Researcher: The target is the RNase H type-1 domain-containing protein from Microthlaspi erraticum.

Target sequence: MGNRPGKTCNAMSTTDNLRESPRTGDICQVDGAWKETESRAGLGWFYLNMNTQEKLMGTRNLRRGISPLQTELEALIWAMHCMLRHNKLLTRFETDCSDVVKMVSTPEEWPAFAILLDEVDRCKRRFTSFSIAHIPRTKNTKADKLARSARALPTDVYYVNSVSPTWIPELV

Starting minibinder: QEEEELTEEEKEDIKKLKKLLRMLLYTESEEEKEKIYEKIFKIIAKYNPNGEFEIIKDGGIVTLKFLMNGKEKEIIVEKEEQ

Computed backbone of the complex, before any changes:
């Protein structure tokens, strides 16, 4: 397990158009947790409606896929399914995996993930306006904790609730 | 006689949930599990619009916890011996 870059380059200032958006609607942060030495992967998402302060969170595990990147896509797909089920069609997705954002933008460049990206495409067409953006890992801690906790459990779990799971202290 | 009584619809939904949990105990495919979770969600959403529920499967036992009429319900199903 090698070191990965922990820093991003300094970004140019964003345009004023990006600053114009009021904080409205819904955000869903997503993360996958994959470890070569474990039989299960974990998926996590954390939803917040900025206007109402409504929260919802998901954590589950499943059979570990072949790569961390597959697990990140599985986490996004599960989060999209959950948001569609809950009729949260204005949700903006956030991930700390920049490759996921690239794969969603140009899926034809990622043929090894075609089946998963076809499912992303089917789901995104059902949102009123779909978006996914990269965020720093330090801003994705709730989704990360949710994913890692389920990966670590010795039992199969599927959890969707507005309250923190009992096995994740101090998530809120 | 003030004992709460489940409606006929609620009783039928609990029966459906028990069947779905039993199916989950015998299902290995992640794709097929997803279909079962979807069906469970659709039932639970009738009683909780946020579709809040928790499923834990351990040692041939599956437990579902969810809210029905503001009260926590717990359904436990165990694998049958063959």
């Amino acid at each position: 397990m090698g070191n990965r870059p922990g820093k991003t380059c300094n970004a140019m200032s964003t345009t004023d158009n990006l600053r114009e958006s009021p904080r409205t609607g819904d955000i869903c942060q997503v993360d996958g947790a994959w470890k070569e030495t474990e039989s299960r992967a974990g998926l996590g998402w954390f939803y917040l409606n900025m206007n109402t302060q409504e929260k919802l969170m998901g954590t589950r595990n499943l059979r570990r896929g072949i790569s961390p990147l597959q697990t990140e896509l599985e986490a996004l797909i599960w989060a999209m399914h959950c948001m569609l089920r809950h009729n949260k069609l204005l949700t903006r997705f956030e991930t700390d995996c920049s490759d996921v954002v690239k794969m969603v933008s140009t899926p034809e460049e990622w043929p090894a993930f075609a089946i998963l990206l076809d499912e992303v495409d089917r789901c995104k067409r059902r949102f009123t306006s779909f978006s996914i953006a990269h965020i720093p890992r330090t801003k994705n801690t709730k989704a990360d904790k949710l994913a890692r906790s389920a990966r670590a459990l010795p039992t199969d779990v599927y959890y969707v609730n507005s309250v923190s799971p009992t096995w994740i202290p101090e998530l809120v | 006689q003030e004992e709460e009584e489940l409606t006929e619809e609620e009783k039928e939904d609990i029966k459906k949930l028990k069947k779905l949990l039993r199916m989950l105990l015998y299902t290995e495919s992640e794709e097929e599990k997803e279909k079962i979770y979807e069906k469970i969600f659709k039932i639970i959403a009738k009683y909780n619009p946020n579709g809040e529920f928790e499923i834990i499967k351990d040692g041939g036992i599956v437990t579902l916890k969810f809210l029905m009429n503001g009260k926590e319900k717990e359904i436990i199903v165990e694998k049958e011996e063959q």

Modeller: All structures and changes in binding discussed here are computed, and none has been checked by measurement.

Researcher: What does p.Glu34Pro + p.Glu38Lys do in the binder's second helix?

Modeller: Predicted affinity falls sharply, and the complex can't be modelled with confidence. Originally, Glu34 forms salt bridges with the target's Arg60 and Arg85, and Glu38 also pairs with Arg85. Proline may distort the helix and lysine may repel the arginines, but those are inferences, and their effects can't be separated. The starting sequence remains the working design.

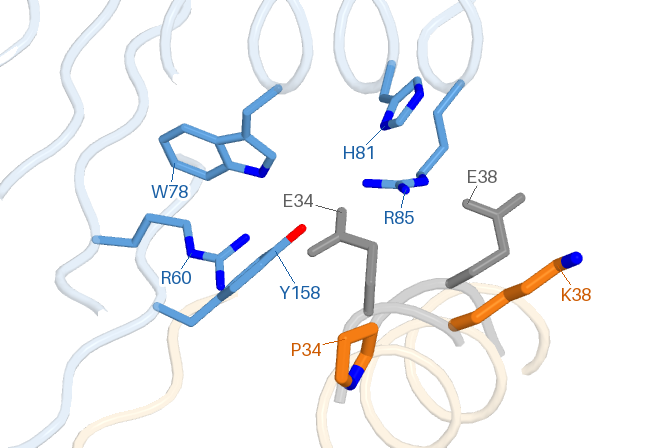
The binder's p.Glu34Pro + p.Glu38Lys near target Arg60 and Arg85, with old side chains gray, new ones orange and target residues blue. In every panel, a dashed line is a polar contact in that particular model; a bond that most other predictions lack is treated as absent in the text.

Researcher: What about p.Lys33Tyr, in the same helix?

Modeller: The calculation disfavors it, so lysine stays. Lys33 only grazes the target's Asp156, while tyrosine finds no lasting contact. Losing a positive charge near that aspartate could matter, but binder Lys57 now pairs with it, so the contacts don't fully explain the result.

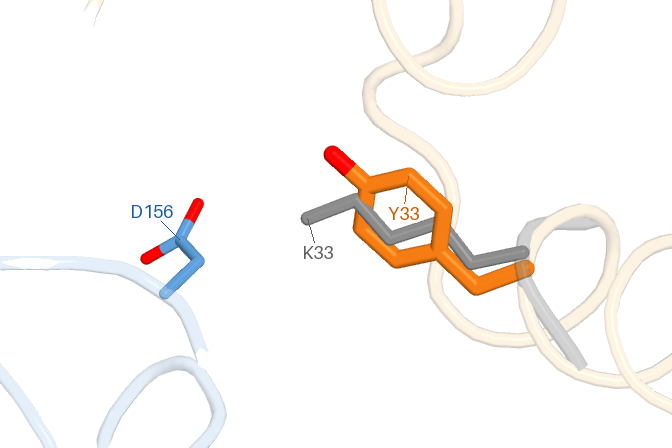
The binder's p.Lys33Tyr with target Asp156.

Researcher: And p.Ile56Arg + p.Asp58Thr, on the binder's first strand?

Modeller: Predicted affinity hardly moves. Ile56 only brushes target residues Thr155 to Val157, whereas arginine hydrogen-bonds to Thr155 and lies against Trp167, which binder Glu54 now reaches too. Thr58 rests on Thr155 as aspartate does. The added contacts bring no net gain, and neither mutation is kept.

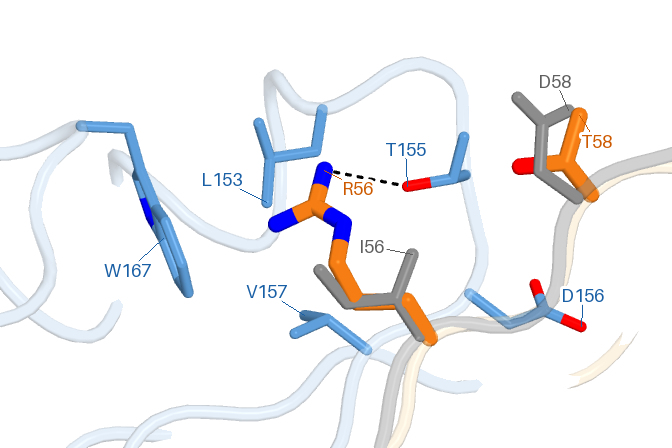
The binder's p.Ile56Arg + p.Asp58Thr near target Thr155, Asp156, Val157 and Trp167.

Researcher: How does p.Phe41Lys fare in the second helix?

Modeller: It is predicted to be very harmful and is dropped. Phe41 lies against the target's Arg85 and His86. Lysine reaches target Tyr158 with a hydrogen bond, but puts a positive charge beside Arg85, and binder Glu34 loses its salt bridge to that arginine. Repulsion and the missing ring probably both contribute.

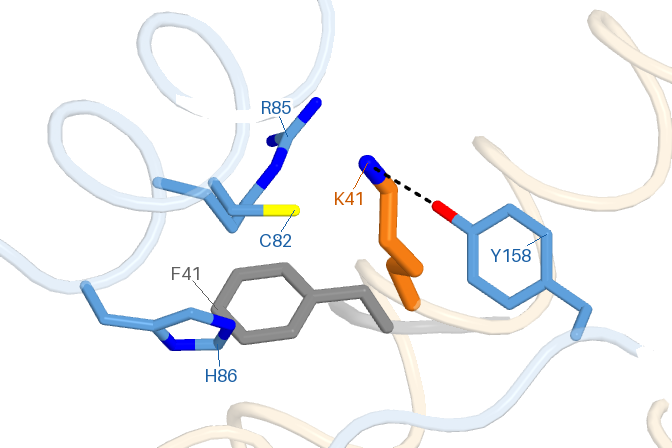
The binder's p.Phe41Lys among target Cys82, Arg85, His86 and Tyr158.

Researcher: What happens with p.Glu38Asp + p.Asp58Val?

Modeller: Predicted affinity falls, so the working design stands. The binder's Asp38 keeps the salt bridge to target Arg85 but no longer lies along its side chain. Val58 still contacts target Thr155, and binder Lys57 gains a salt bridge to target Asp156. Aspartate's shorter reach may be the cost, though the valine could share the blame.

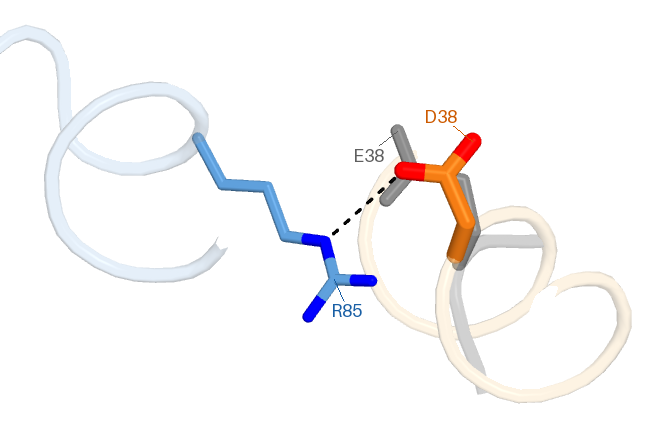
The binder's p.Glu38Asp beside target Arg85.

Researcher: What does p.Glu30Arg do, early in the second helix?

Modeller: This charge reversal is predicted to be harmless, with no gain to carry forward. Glu30 pairs with the target's Arg60, touches Leu62 and hydrogen-bonds to the backbone of Arg63. Arginine keeps only the Leu62 contact but pairs with target Glu74, so one charged partner seems to substitute for another.

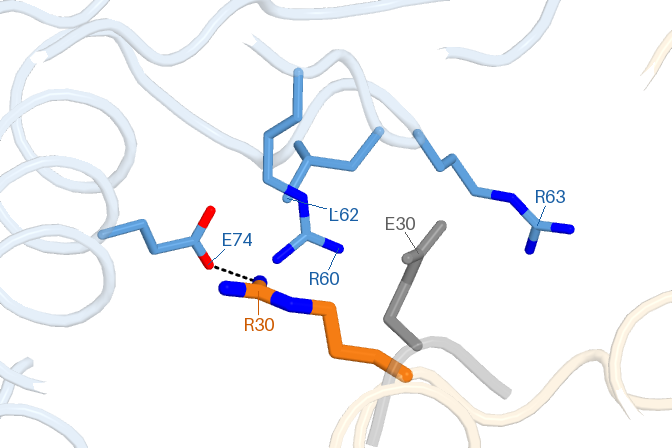
The binder's p.Glu30Arg with target Arg60, Leu62, Arg63 and Glu74.

Researcher: And p.Glu52Gln + p.Ile55Thr, on the first strand?

Modeller: The calculation has no real preference, so both are left out. Like glutamate, the binder's Gln52 touches target Asn161 and hydrogen-bonds to Ser162, and it adds contact with Leu56. Binder residue 55 holds target Tyr158 through backbone hydrogen bonding, which threonine can supply as well as isoleucine.

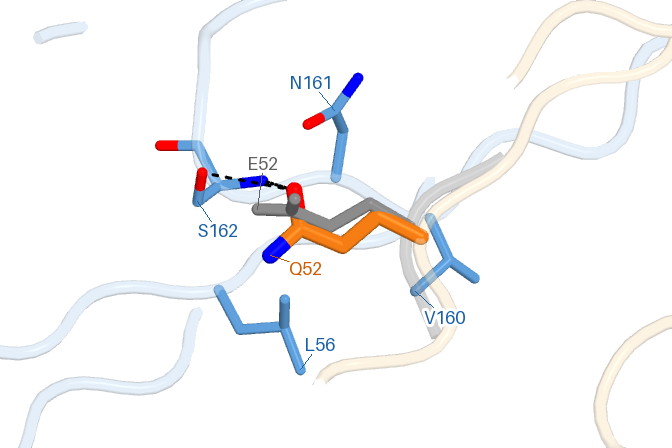
The binder's p.Glu52Gln near target Leu56, Asn161 and Ser162.

Researcher: What comes of p.Ala45Leu, farther along the second helix?

Modeller: Predicted affinity rises, and Leu45 enters the working design. Alanine makes no lasting contact with the target, and leucine just reaches its Arg85. The larger side chain might fill space at the edge of the interface or steady the helix, but such a faint contact explains little by itself.

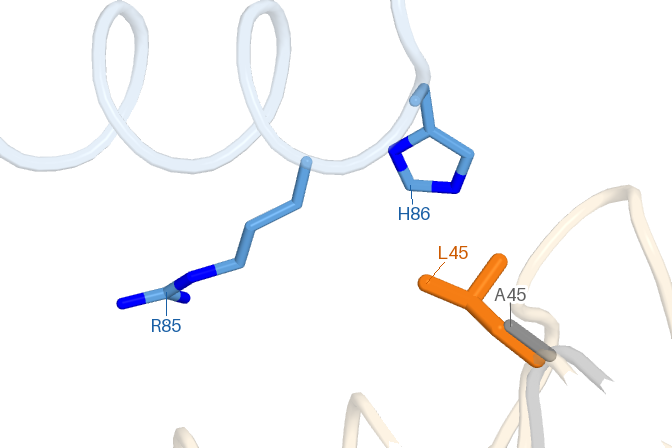
The binder's p.Ala45Leu near target Arg85 and His86.

Researcher: How about p.Thr7Ser + p.Gly60Asn, both in binder loops?

Modeller: Predicted affinity is essentially unchanged. Neither position has a persistent contact with the target before or after, which fits that result. The working design stays as it is.

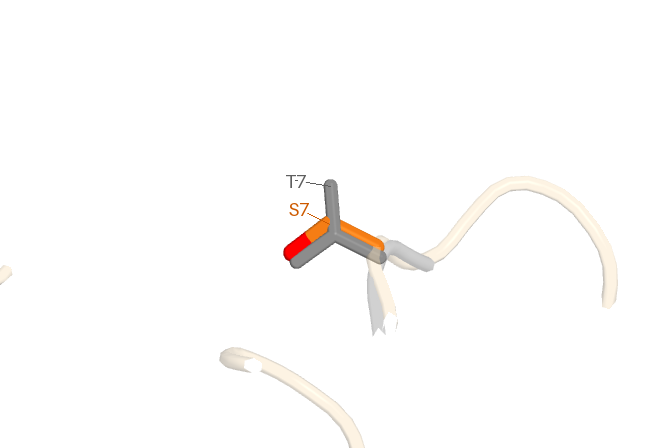
The binder's p.Thr7Ser, with no target residue close enough to be drawn.

Researcher: What does p.Glu28Ser + p.Glu34Asn give?

Modeller: The pair is predicted to be neutral and isn't adopted. Binder loop residue 28 hydrogen-bonds to target Arg63 through its own backbone, so serine serves equally. Asn34 trades glutamate's salt bridges for a hydrogen bond to target Arg60, while binder Phe41 and Leu45 settle against target Cys82 and Arg85, respectively. Position 34 apparently doesn't need a charge.

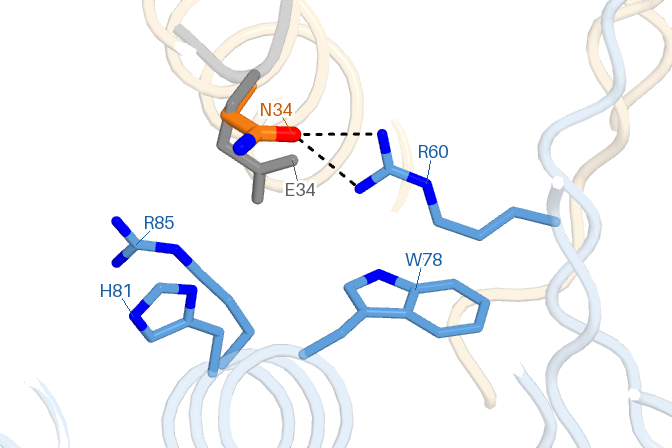
The binder's p.Glu34Asn near target Arg60, Trp78, His81 and Arg85.

Researcher: And p.Leu45Ile + p.Phe53Leu?

Modeller: The calculation rates it about level with the working design, which is retained. The binder's Ile45 loses leucine's faint touch on target Arg85, suggesting that this contact isn't the main benefit of a larger residue there. On the strand, Leu53 preserves phenylalanine's contact with target Tyr158 and its backbone pairing with Val160.

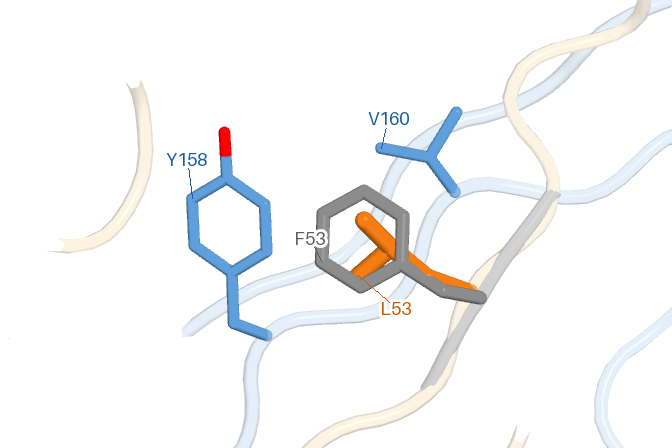
The binder's p.Phe53Leu beside target Tyr158 and Val160.

Researcher: How does p.Glu34Thr + p.Phe41His turn out?

Modeller: It is favored by the calculation, and both mutations join the working design. Thr34 replaces glutamate's salt bridges with a hydrogen bond to target Arg60. Where phenylalanine simply rests against the target's Arg85 and His86, His41 hydrogen-bonds to them and also contacts Val160. Binder Glu38 gains a hydrogen bond to target His81, and binder Lys42 and Leu45 close against Arg85. A polar ring plausibly suits this patch, though this design alone can't divide the credit.

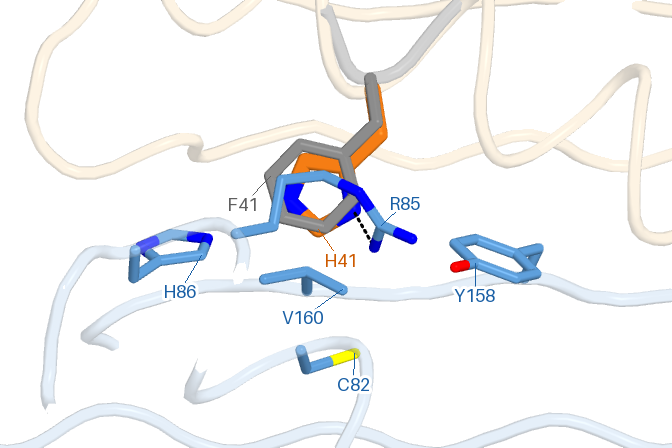
The binder's p.Phe41His among target Arg85, His86, Tyr158 and Val160.

Researcher: What if p.Glu2Asn + p.His41Phe follows, restoring the phenylalanine?

Modeller: Predicted affinity falls, so histidine stays. Phe41 contacts the target's Cys82, Arg85, His86 and Val160 but can't make histidine's hydrogen bonds. Binder Glu38 loses its bond to target His81 and its close fit against Arg85, and binder Leu45 leaves His86. Binder residue 2 has no lasting target contact in either form and Thr34 is still present, so the result most likely reflects the value of His41.

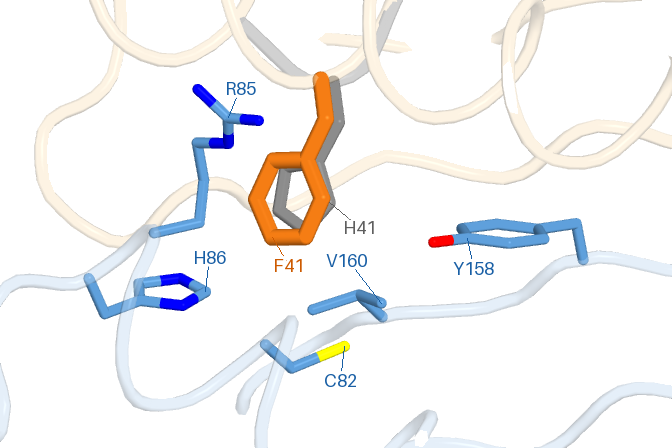
The binder's p.His41Phe among target Cys82, Arg85, His86 and Val160.

Researcher: And p.His41Ile + p.Gly51Gln?

Modeller: That combination is predicted to be harmful and is set aside. Ile41 touches the target's Arg85 and Tyr158 without histidine's hydrogen bonds. In the binder's loop, Gln51 turns glycine's glancing contact with target His86 into a backbone hydrogen bond. However, binder Glu28, Tyr37 and Glu38 lose contacts with target Arg63, Arg60 and His81, respectively. This fits a preference for histidine, although replacing a flexible glycine may also carry a cost.

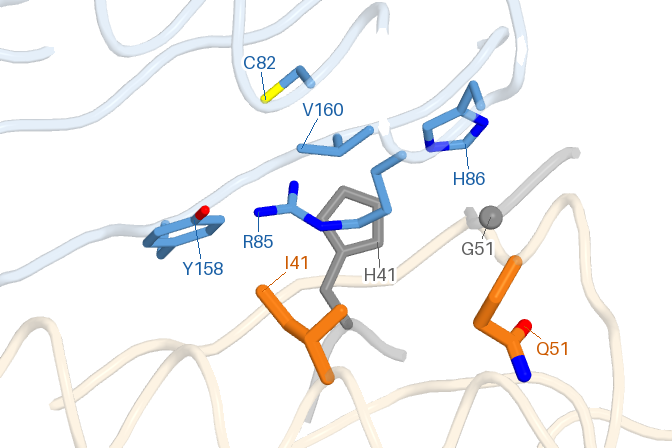
The binder's p.His41Ile + p.Gly51Gln near target Arg85, His86, Tyr158 and Val160.

Researcher: What is the effect of p.Tyr37Phe + p.Glu38Ile?

Modeller: Predicted affinity drops steeply, and neither is kept. The binder's Phe37 lies against target Arg60 and Tyr158 just as tyrosine does. Ile38 still touches target Arg85 but gives up the salt bridge and the hydrogen bond to His81, and binder Lys42 loses contact with Arg85. Removing the carboxylate is the likelier cause, though tyrosine's hydroxyl goes at the same time.

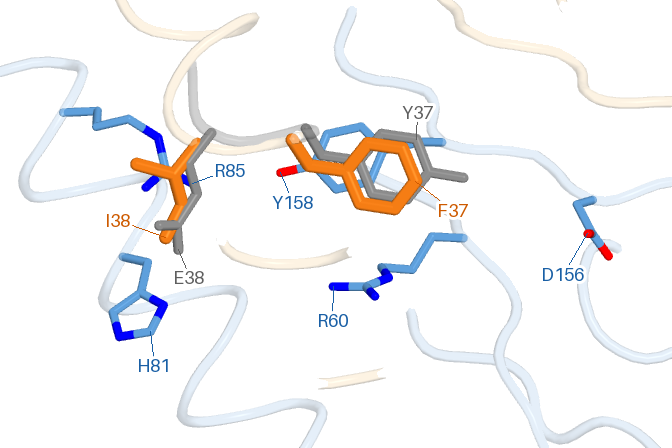
The binder's p.Tyr37Phe + p.Glu38Ile near target Arg60, His81, Arg85 and Tyr158.

Researcher: How about p.Leu17Met + p.Glu54Met?

Modeller: The pair is predicted to be helpful, and both enter the working design. Residue 17, in the binder's first helix, has no lasting target contact either way. On the strand, Met54 keeps glutamate's contact with target Tyr159 and adds Trp167, and a flexible nonpolar chain plausibly suits those aromatic rings. Binder His41 gains a hydrogen bond to target Tyr158, the backbone of binder Pro49 bonds to target His86, and binder Asn50 meets target Leu56, while binder Lys42 leaves Arg85. An indirect contribution from Met17 can't be excluded.

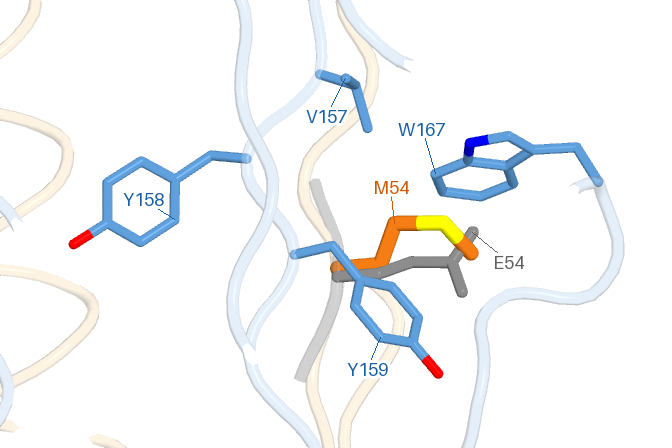
The binder's p.Glu54Met near target Tyr159 and Trp167.

Researcher: Which design comes out best overall?

Modeller: The one carrying p.Leu17Met + p.Glu34Thr + p.Phe41His + p.Ala45Leu + p.Glu54Met. Its predicted affinity is far above that of the start, and its interface is modelled with confidence.

Final sequence: QEEEELTEEEKEDIKKMKKLLRMLLYTESEEEKTKIYEKIHKIILKYNPNGEFMIIKDGGIVTLKFLMNGKEKEIIVEKEEQ

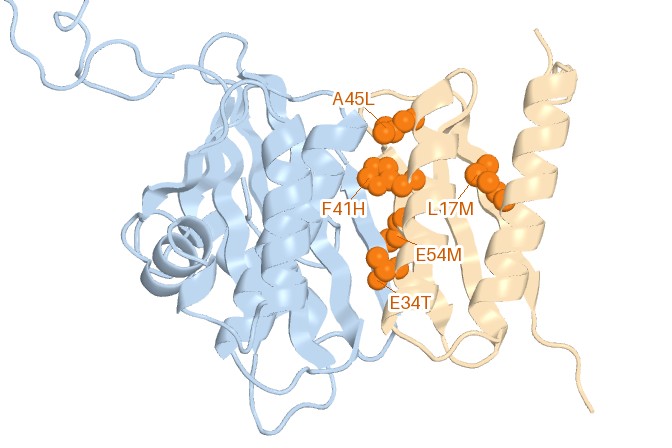
The whole final complex, with the target pale blue, the binder pale orange and side chains that differ from the start as orange spheres.

Researcher: So what does this target want from a binder?

Modeller: The predictions favor a helix against the target's Arg60, His81, Arg85 and His86, together with a strand whose backbone pairs with its Asp156, Tyr158 and Val160.

On the binder's helix, they favor glutamate at 38, reaching target His81 and Arg85, and histidine at 41, combining a ring with hydrogen bonding. Tyr37 lies against target Arg60 and Tyr158, and Lys33 pairs with Asp156 in the final model. A neutral hydrogen-bonding residue suffices at binder position 34, position 45 does better with a larger nonpolar side chain than alanine, and position 30 accepts either charge.

On the binder's strand, positions 53, 55 and 57 supply backbone pairing, and the side chains tried at 52, 53 and 55 are tolerated. Methionine at 54 appears to suit target Tyr159 and Trp167, though it is only seen together with Met17.

The clearest thing to avoid is lysine at binder position 41, beside target Arg85, and tyrosine at 33 is also disfavored. With less certainty, because these mutations come in pairs, the predictions argue against proline at 34, a purely nonpolar residue in place of His41, and shortening, removing or reversing the acidic side chain at 38.